A binder at this site on 3-hydroxylacyl-ACP dehydratase from Gammaproteobacteria faces a mixed chemical problem. An exposed strand edge offers backbone groups that need hydrogen-bond partners, while the surrounding surface combines greasy aliphatic and aromatic side chains with charged ones. All structures and binding effects described here are computational predictions, with no experimental measurement behind them.

Target sequence: MNRAALKQLLPHRGTALWLDSVSQIEPTRIVGATTADCLALYGPDCPSYLLYEAAAQLCGVHGASQSKQAKRAYVVKVQRLKIYQTVAEAKPVIVRCELLNNNGLGAQYQFEISQDEVLLSGNLLMVIEHA

Starting 74-residue minibinder: DDYYLLFTIPDQGEFLPVIARVYREDGKLWVNPGLVKEDKKTGELNIYLKPVEITEATLEVAKAAAQARAAELN

The two are predicted to dock like this:
Amino acid sequence: MNRAALKQLLPHRGTALWLDSVSQIEPTRIVGATTADCLALYGPDCPSYLLYEAAAQLCGVHGASQSKQAKRAYVVKVQRLKIYQTVAEAKPVIVRCELLNNNGLGAQYQFEISQDEVLLSGNLLMVIEHA
Amino acid sequence: DDYYLLFTIPDQGEFLPVIARVYREDGKLWVNPGLVKEDKKTGELNIYLKPVEITEATLEVAKAAAQARAAELN
């Protein structure tokens, strides 16, 4: 799935779309990719943990892929965000999300963002609106 | 219409630098995230992605603080 396909699933456009591609979509797992260029708009000292936005967008793609009745998804909390390393170059950034639960009121995902090594991990608590 | 600023968000005795989206909606000025908390034992962050209404004066203070921090780091 490339950026053209992503624009059909997400409302984000231009620099607001942080995902470049999605390589795997499974019932409980999704994998996509981005680059550090998403952070460049905010200067050289931008906190790298803001890459969680790419994970949020990836969870939005996962929700849309699993249910045509899903209207929108909102991230309401990032939990236990752990920072291992800073983004170290213009290398591909891999984003992995795993659905931990969906209880009808919301969904929780675990995410991991990496290059050669893990950069950050955490959980996303989401609220899903249905048509 | 939207601003993405380095914004120091108060967290119950601590201030954490974040990039916050500041935007206008329904004639009001909003900032998101509204709260970031660091667990000092683990260094892990909890980020609460809910909009909080702010004033124009608060936005001007945040802009001035961002400019001062940029000058300090250079």
């Amino acid at each position: 799935m490339n950026r053209a396909a992503l624009k059909q699933l997400l409302p984000h456009r231009g620099t607001a779309l942080w995902l470049d591609s999605v390589s795997q979509i499974e019932p409980t797992r999704i994998v996509g990719a981005t680059t550090a260029d998403c952070l460049a708009l905010y200067g050289p000292d931008c906190p790298s943990y803001l890459l969680y936005e790419a994970a949020a967008q990836l969870c939005g793609v996962h929700g849309a892929s699993q249910s045509k009745q899903a209207k929108r998804a909102y991230v309401v909390k990032v939990q236990r965000l752990k920072i291992y390393q800073t983004v170290a170059e213009a290398k591909p950034v891999i984003v992995r999300c795993e659905l931990l639960n969906n209880n009808g009121l919301g969904a929780q995902y675990q995410f991991e963002i990496s290059q050669d090594e893990v950069l950050l991990s955490g959980n996303l608590l989401m609220v899903i609106e249905h048509a | 219409d939207d601003y993405y600023l380095l914004f120091t968000i108060p967290d119950q005795g601590e201030f954490l630098p974040v990039i916050a989206r500041v935007y206008r909606e329904d004639g009001k000025l909003w900032v998101n995230p509204g709260l970031v908390k660091e667990d000092k034992k683990t260094g892990e962050l909890n980020i609460y992605l809910k909009p909080v209404e702010i004033t124009e004066a608060t936005l001007e203070v945040a802009k001035a603080a961002a400019q001062a921090r940029a000058a300090e780091l250079n």

The starting binder pairs its fourth strand with the target's edge: Leu45, Ile47 and Leu49 form backbone hydrogen bonds to target Arg80, Leu81, Val78 and Val76. Binder Glu44 adds a salt bridge to target Arg80, and binder Ile19 rests on target Tyr42. Every mutation is in the binder, and each mutant is compared with the parent, the best design so far. Mutations are carried forward only when a mutant becomes the new parent.

Glu44Lys+Asn46Gln weakens the modelled interaction. Both original residues engage target Arg80, Glu44 through its charge and Asn46 through a hydrogen bond to the backbone. The mutant has no reliable placement on the target. Repulsion between lysine and arginine is a plausible cause, although the longer glutamine may also contribute.

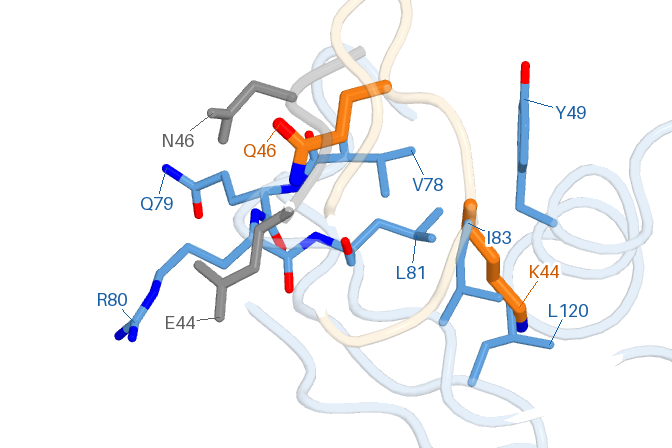
Glu44Lys+Asn46Gln is overlaid on the parent's pose near target Gln79, Arg80 and Leu81, with old side chains gray, new ones orange and target residues blue. These views use one predicted model apiece and draw its polar contacts as dashes; the text goes by what most predictions agree on, which may be fewer bonds.

Pro17Val+Tyr48Met leaves predicted affinity essentially unchanged. Pro17 only grazes target Pro47 and Tyr49, and valine makes no lasting contact. Methionine lies against target Lys77 as tyrosine does, suggesting that this contact needs no aromatic ring.

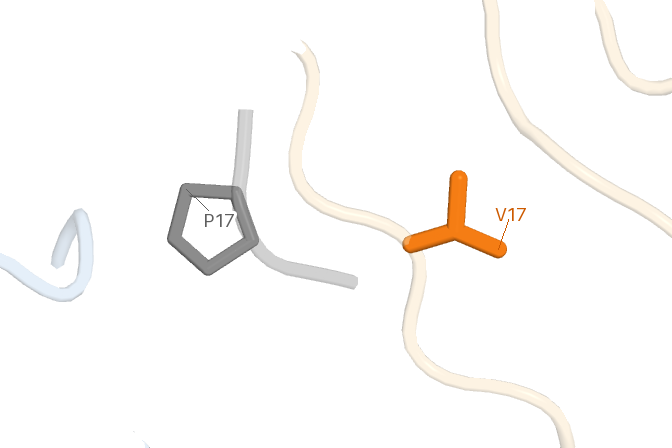
Pro17Val is shown with the old binder overlaid on the new pose and no target residue close enough to draw.

With Tyr4Ser+Ile47Phe, predicted affinity decreases. Tyr4 has no stable target contact in this parent, whereas Ile47 sits among target Tyr49, Tyr52 and Val78. The mutant cannot be positioned with confidence. A phenyl ring may fit that patch poorly, or serine may disturb the binder's first strand.

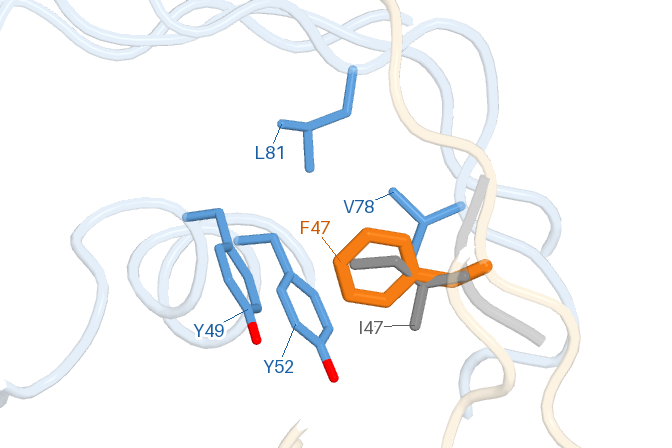
Ile47Phe is shown with target Tyr49, Tyr52, Val78 and Leu81.

Ile47Val+Leu73Val is inferior by the score, and its binding pose is also uncertain. Valine shortens the side chain facing target Tyr52 and Val78 by one carbon, which could loosen the packing. Leu73 lies away from the interface, but valine suits its helix less well, so either mutation could be responsible.

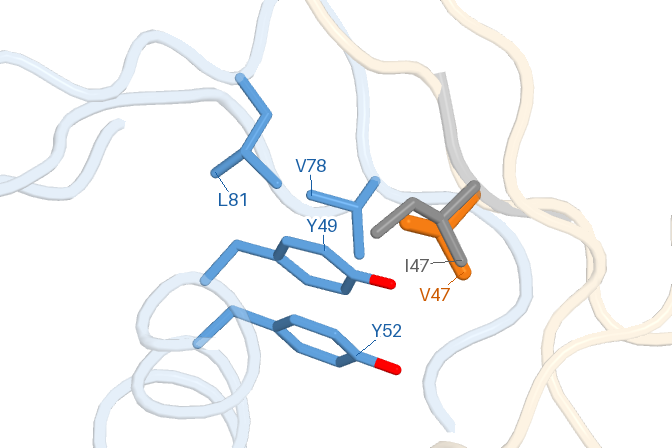
Ile47Val is shown with target Tyr49, Tyr52, Val78 and Leu81.

Tyr4Phe+Tyr48Phe makes little difference to the modelled interaction. Position 4 remains without a steady partner, and Phe48 preserves the contact with target Lys77. Neither hydroxyl appears necessary in this pose.

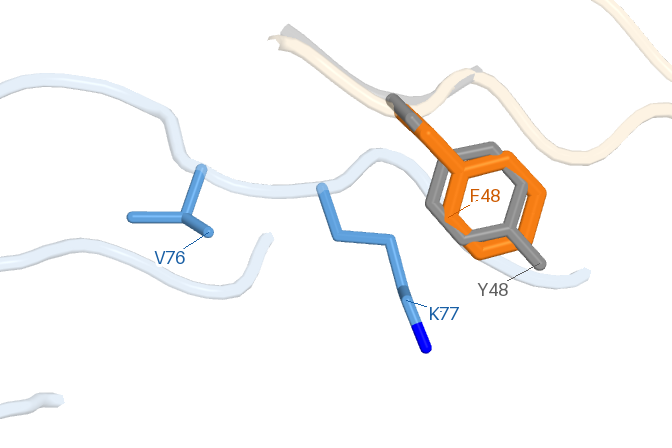
Tyr48Phe is shown beside target Val76 and Lys77.

Asp26Gly+Ala57Pro increases predicted affinity greatly and becomes the parent. Both positions lie in loops, and neither holds a target contact before or after. The pose shifts, however: binder Asp2 now hydrogen-bonds to the backbone of target Arg13, and both Asp2 and Tyr4 reach target Ala16. Glycine permits unusual backbone angles and proline restricts them, so the pair may favor a better-fitting binder shape, though their separate roles are unresolved.

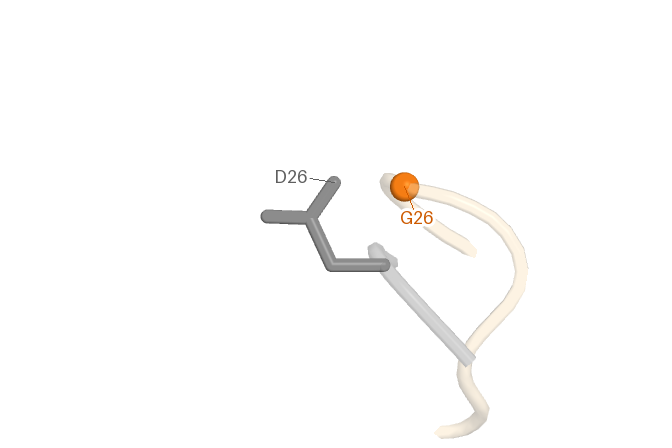
Asp26Gly is shown with the old binder overlaid on the new pose and no target residue within drawing range.

The modelled interaction gets weaker with Tyr4Asn+Leu49Phe. In the new parent, Tyr4 packs against target Ala16, Tyr42 and Glu53 and hydrogen-bonds to the last two; asparagine retains none of this. Phe49 extends leucine's contacts with target Val75 and Val76 to Tyr52, Lys77 and Val78, but the broader contact evidently does not make the pair favorable.

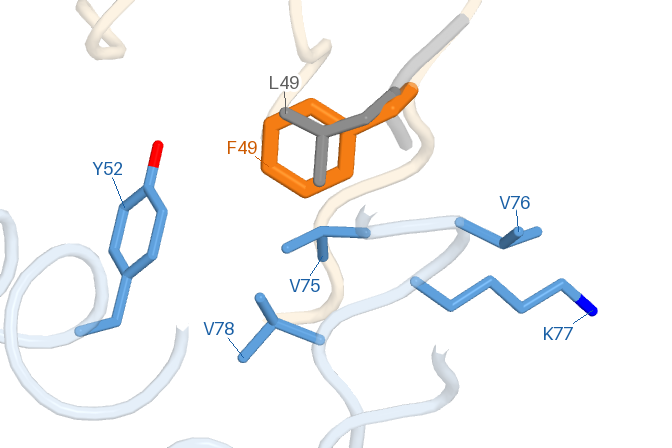
Leu49Phe is shown with target Tyr52 and Val75 through Val78.

Leu6Gly+Asn46Lys is far inferior by the score. Glycine removes the side chain that covers target Tyr42 and may destabilize the first strand. Lysine gives up Asn46's contact with target Lys77 and its hydrogen bond to the Arg80 backbone, perhaps because a positive charge is unwelcome between those basic residues.

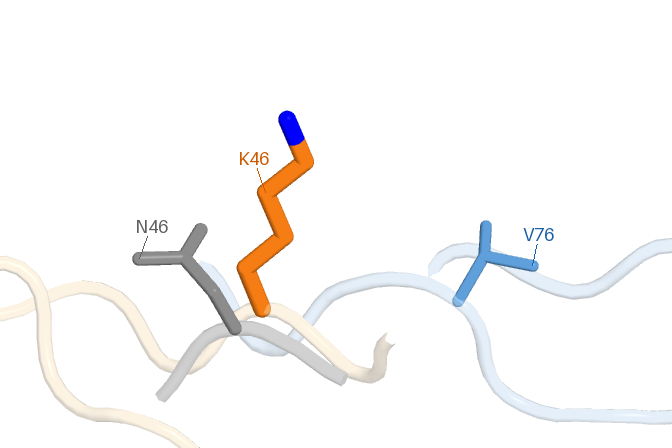
Asn46Lys is shown near target Val76, with the old binder overlaid on the new pose.

For Asp2Thr+Ile47Ala, predicted affinity decreases sharply. Threonine touches target His12 in place of aspartate's contacts with Arg13 and Ala16. Ala47 keeps the backbone pairing with target Val78 and still meets Tyr52, but a methyl group offers much less surface to bury. Both changes could be costly.

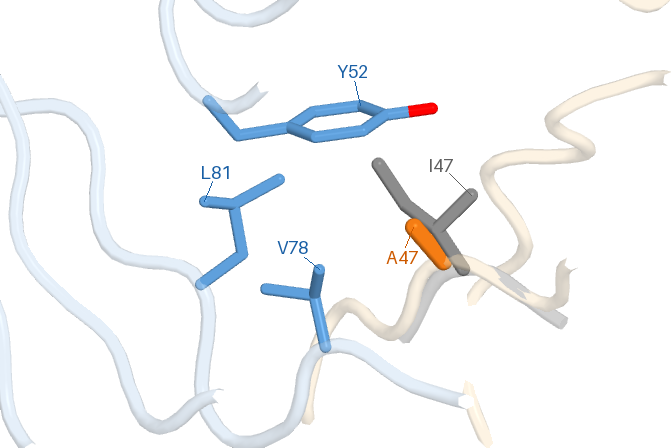
Ile47Ala is shown with target Tyr52, Val78 and Leu81.

Tyr4Arg+Arg21Lys makes the modelled interaction much weaker. Arg4 forms a salt bridge with target Glu53 but abandons tyrosine's packing against Ala16 and Tyr42. Lys21 preserves the positive charge yet loses arginine's packing and hydrogen bond with target His12. Side-chain shape therefore seems to matter here beyond charge alone.

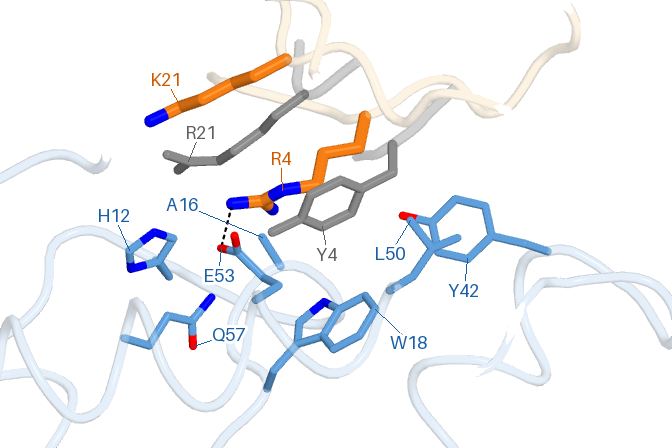
Tyr4Arg+Arg21Lys is shown with target residues including His12, Ala16, Tyr42 and Glu53.

Gln12Asn+Glu38Leu is about level with the parent by the score. Neither binder position engages the target in either form, consistent with tolerance of a shorter amide and a lost charge.

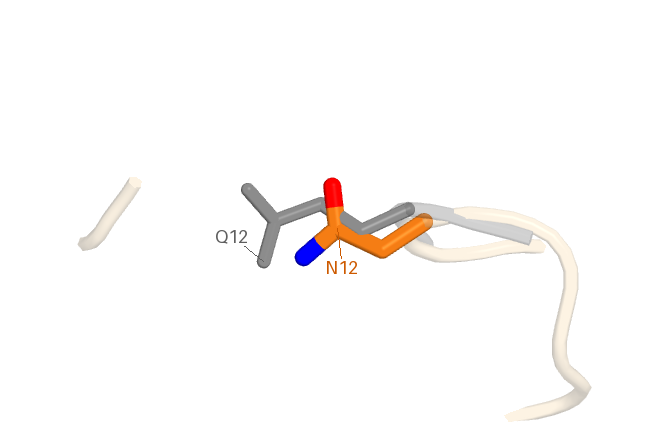
Gln12Asn is shown with no target residue near enough to draw.

Predicted affinity decreases substantially with Arg21Leu+Glu25Asp. Asp25 maintains glutamate's salt bridge to target Arg72, whereas Leu21 loses target His12. Binder Asp2 also releases the backbone of target Arg13. These losses point toward position 21, without clearing the shorter acid.

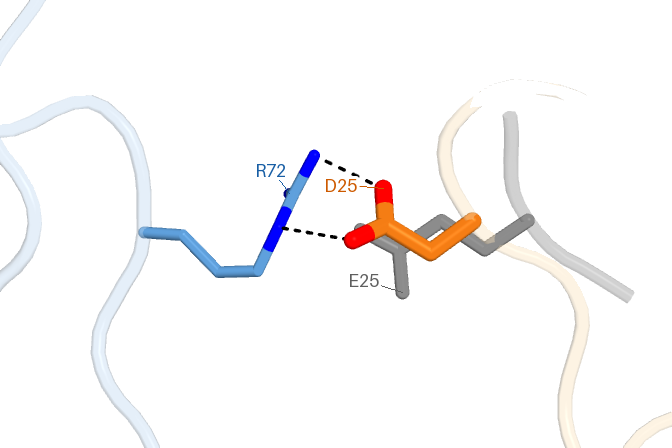
Glu25Asp is shown beside target Arg72.

Pro17Ser+Glu44Met has no appreciable effect on predicted affinity. Serine, like proline, just brushes target Tyr49, and methionine takes over glutamate's packing against target Arg80 and Lys82. A long neutral side chain appears sufficient at position 44 in this parent.

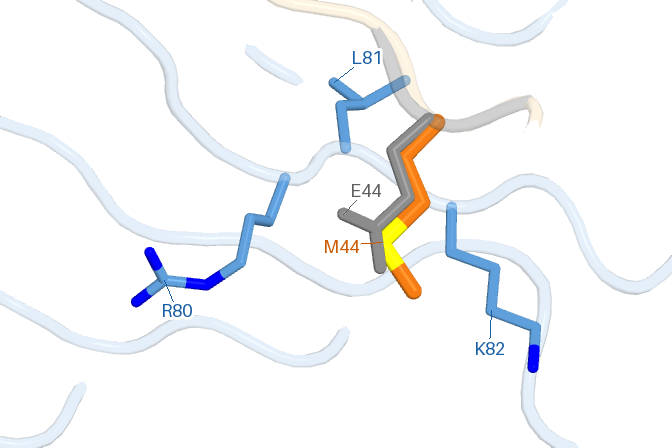
Glu44Met is shown with target Arg80, Leu81 and Lys82.

Arg21Ser+Ile47Phe proves far inferior by the score. Ser21 makes no lasting contact with target His12. The pose moves, and Phe47 pairs its backbone with target Val76 instead of Val78, while binder Asp2 and Tyr4 leave target Ala16. The strand has slipped by two residues, possibly because the ring does not fit isoleucine's place.

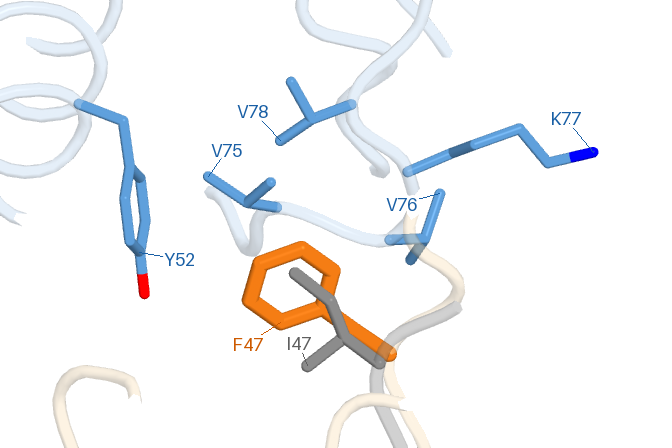
Ile47Phe is shown with target Tyr52 and Val75 through Val78, with the old binder overlaid on the new pose.

With Asn46Leu+Leu49Asn, the modelled interaction gets markedly weaker. Leu46 still touches target Lys77 but has no amide to bond with the Arg80 backbone. Asn49 leaves target Val75 and Val76 for Tyr74, and binder Leu45 loses its backbone bond to target Arg80. Exchanging these polar and nonpolar side chains seems to loosen the strand pairing at both ends.

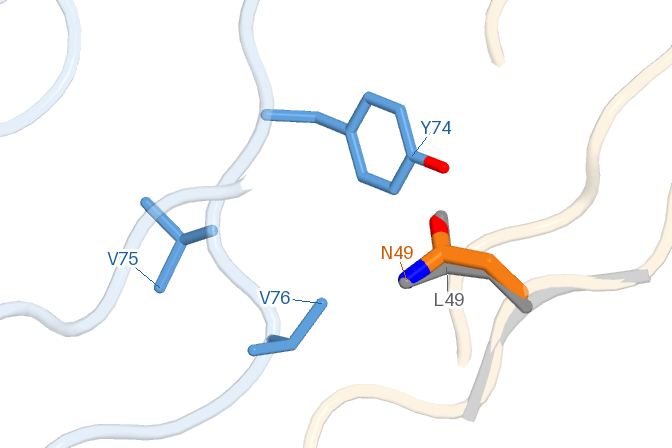
Leu49Asn is shown near target Tyr74, Val75 and Val76, with the old binder overlaid on the new pose.

Arg21Leu+Glu44Phe brings a large decrease in predicted affinity. Phe44 keeps the packing against target Arg80 and Lys82, but Leu21 only skims target His12, and binder Asp2 loses its hold on target Arg13 and Ala16. Leucine at position 21 now accompanies a large loss with two different partner mutations, making it the likelier cause.

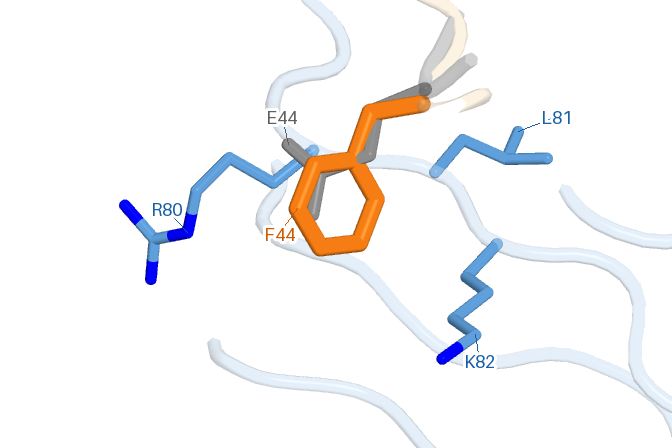
Glu44Phe is shown with target Arg80, Leu81 and Lys82.

Phe15Arg+Arg21Tyr also weakens the modelled interaction considerably. Position 15 stays clear of the target. Tyr21 trades target His12 for glancing contacts with Tyr74 and Val75, and binder Asp2 again loses target Arg13. A large polar aromatic side chain apparently cannot stand in for arginine.

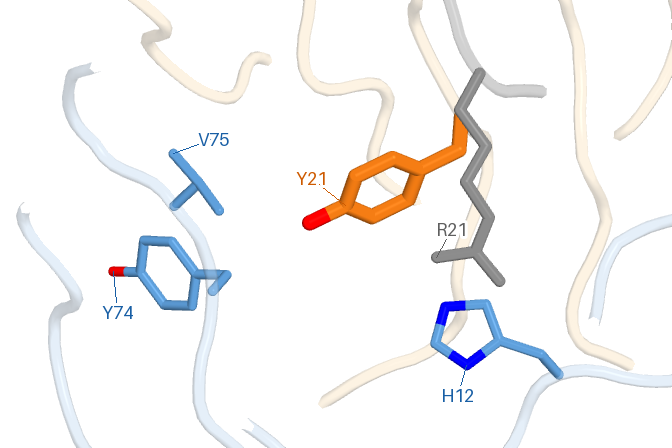
Arg21Tyr is shown with target His12, Tyr74 and Val75.

Phe15Glu+Pro33Leu is superior by the score and becomes the parent. Neither position contacts the target steadily, before or after. Elsewhere, binder Asp2 gains packing against target Arg13, and binder Tyr4 reaches target Cys38 and hydrogen-bonds to Trp18 instead of Glu53. Removing proline from a strand may improve the binder's sheet, but the contacts do not establish a cause. Binder Arg21 loses its hydrogen bond to target His12, so that bond itself appears dispensable.

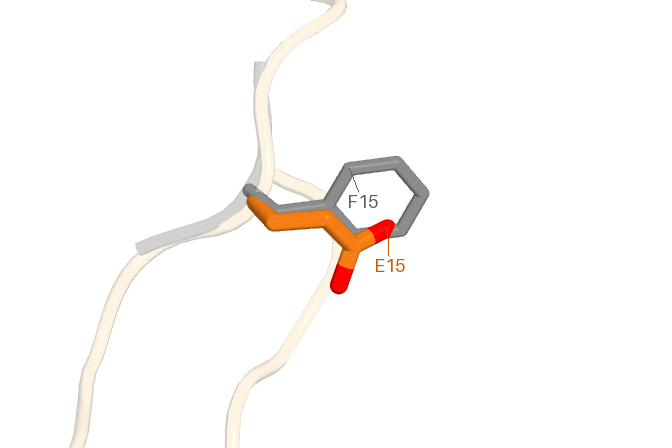
Phe15Glu is shown with no target residue close enough to draw.

Asp1Tyr+Leu45Ile decreases predicted affinity. Tyrosine loses aspartate's contacts with target Arg13 and Gly14, and binder Asp2 and Tyr4 shed some packing as well. Ile45 retains leucine's backbone bonds and its contacts with target Tyr49 and Leu81. The binder's N terminus is the more visible suspect, although altered branching at position 45 may matter.

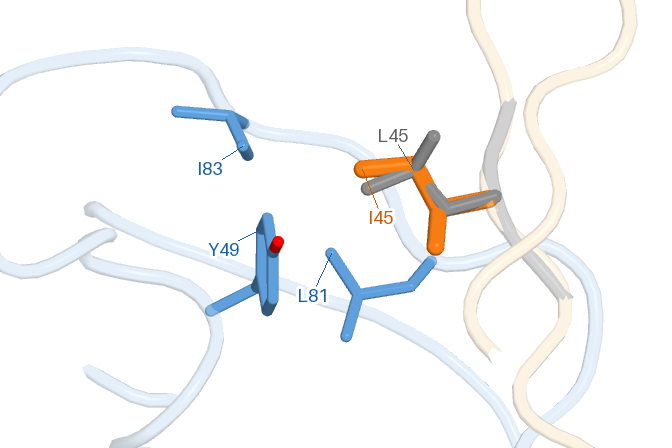
Leu45Ile is shown with target Tyr49, Leu81 and Ile83.

The best design carries Phe15Glu+Asp26Gly+Pro33Leu+Ala57Pro. It is far superior to the start by the score, and its interface is predicted with confidence.

Final sequence: DDYYLLFTIPDQGEELPVIARVYREGGKLWVNLGLVKEDKKTGELNIYLKPVEITEPTLEVAKAAAQARAAELN

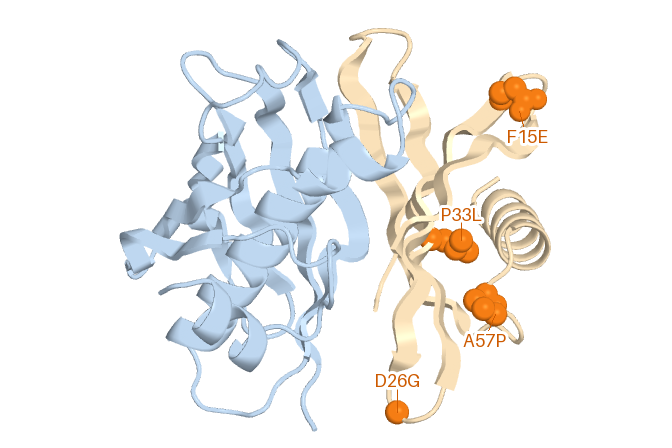
The final complex is shown with the target pale blue, the binder pale orange and side chains that differ from the start as orange spheres.

The predictions favor a binder strand paired in register with target Val76 through Leu81. Binder Leu45, Ile47 and Leu49 supply medium-sized aliphatic side chains for target Tyr49, Tyr52, Val75, Val76, Val78 and Leu81, and Asn46 supplies a short amide for the target Arg80 backbone. Positions 44 and 48 are more permissive, accepting methionine against the target's basic side chains.

A second favored group comprises binder Asp1 and Asp2 at target Arg13, the ring of Tyr4 among target Ala16, Trp18 and Tyr42, and Arg21 against target His12. Binder Leu6 and Ile19 add hydrophobic cover for target Tyr42 and Tyr49, respectively, while an acid at position 25 meets target Arg72.

Because mutations come in pairs, individual assignments remain inferences. The predictions argue against lysine at binder positions 44 and 46, smaller or aromatic replacements for Ile47, and the loss of Arg21 or the ring at position 4. They also favor exploring loop and strand positions outside the interface, where all the retained mutations lie.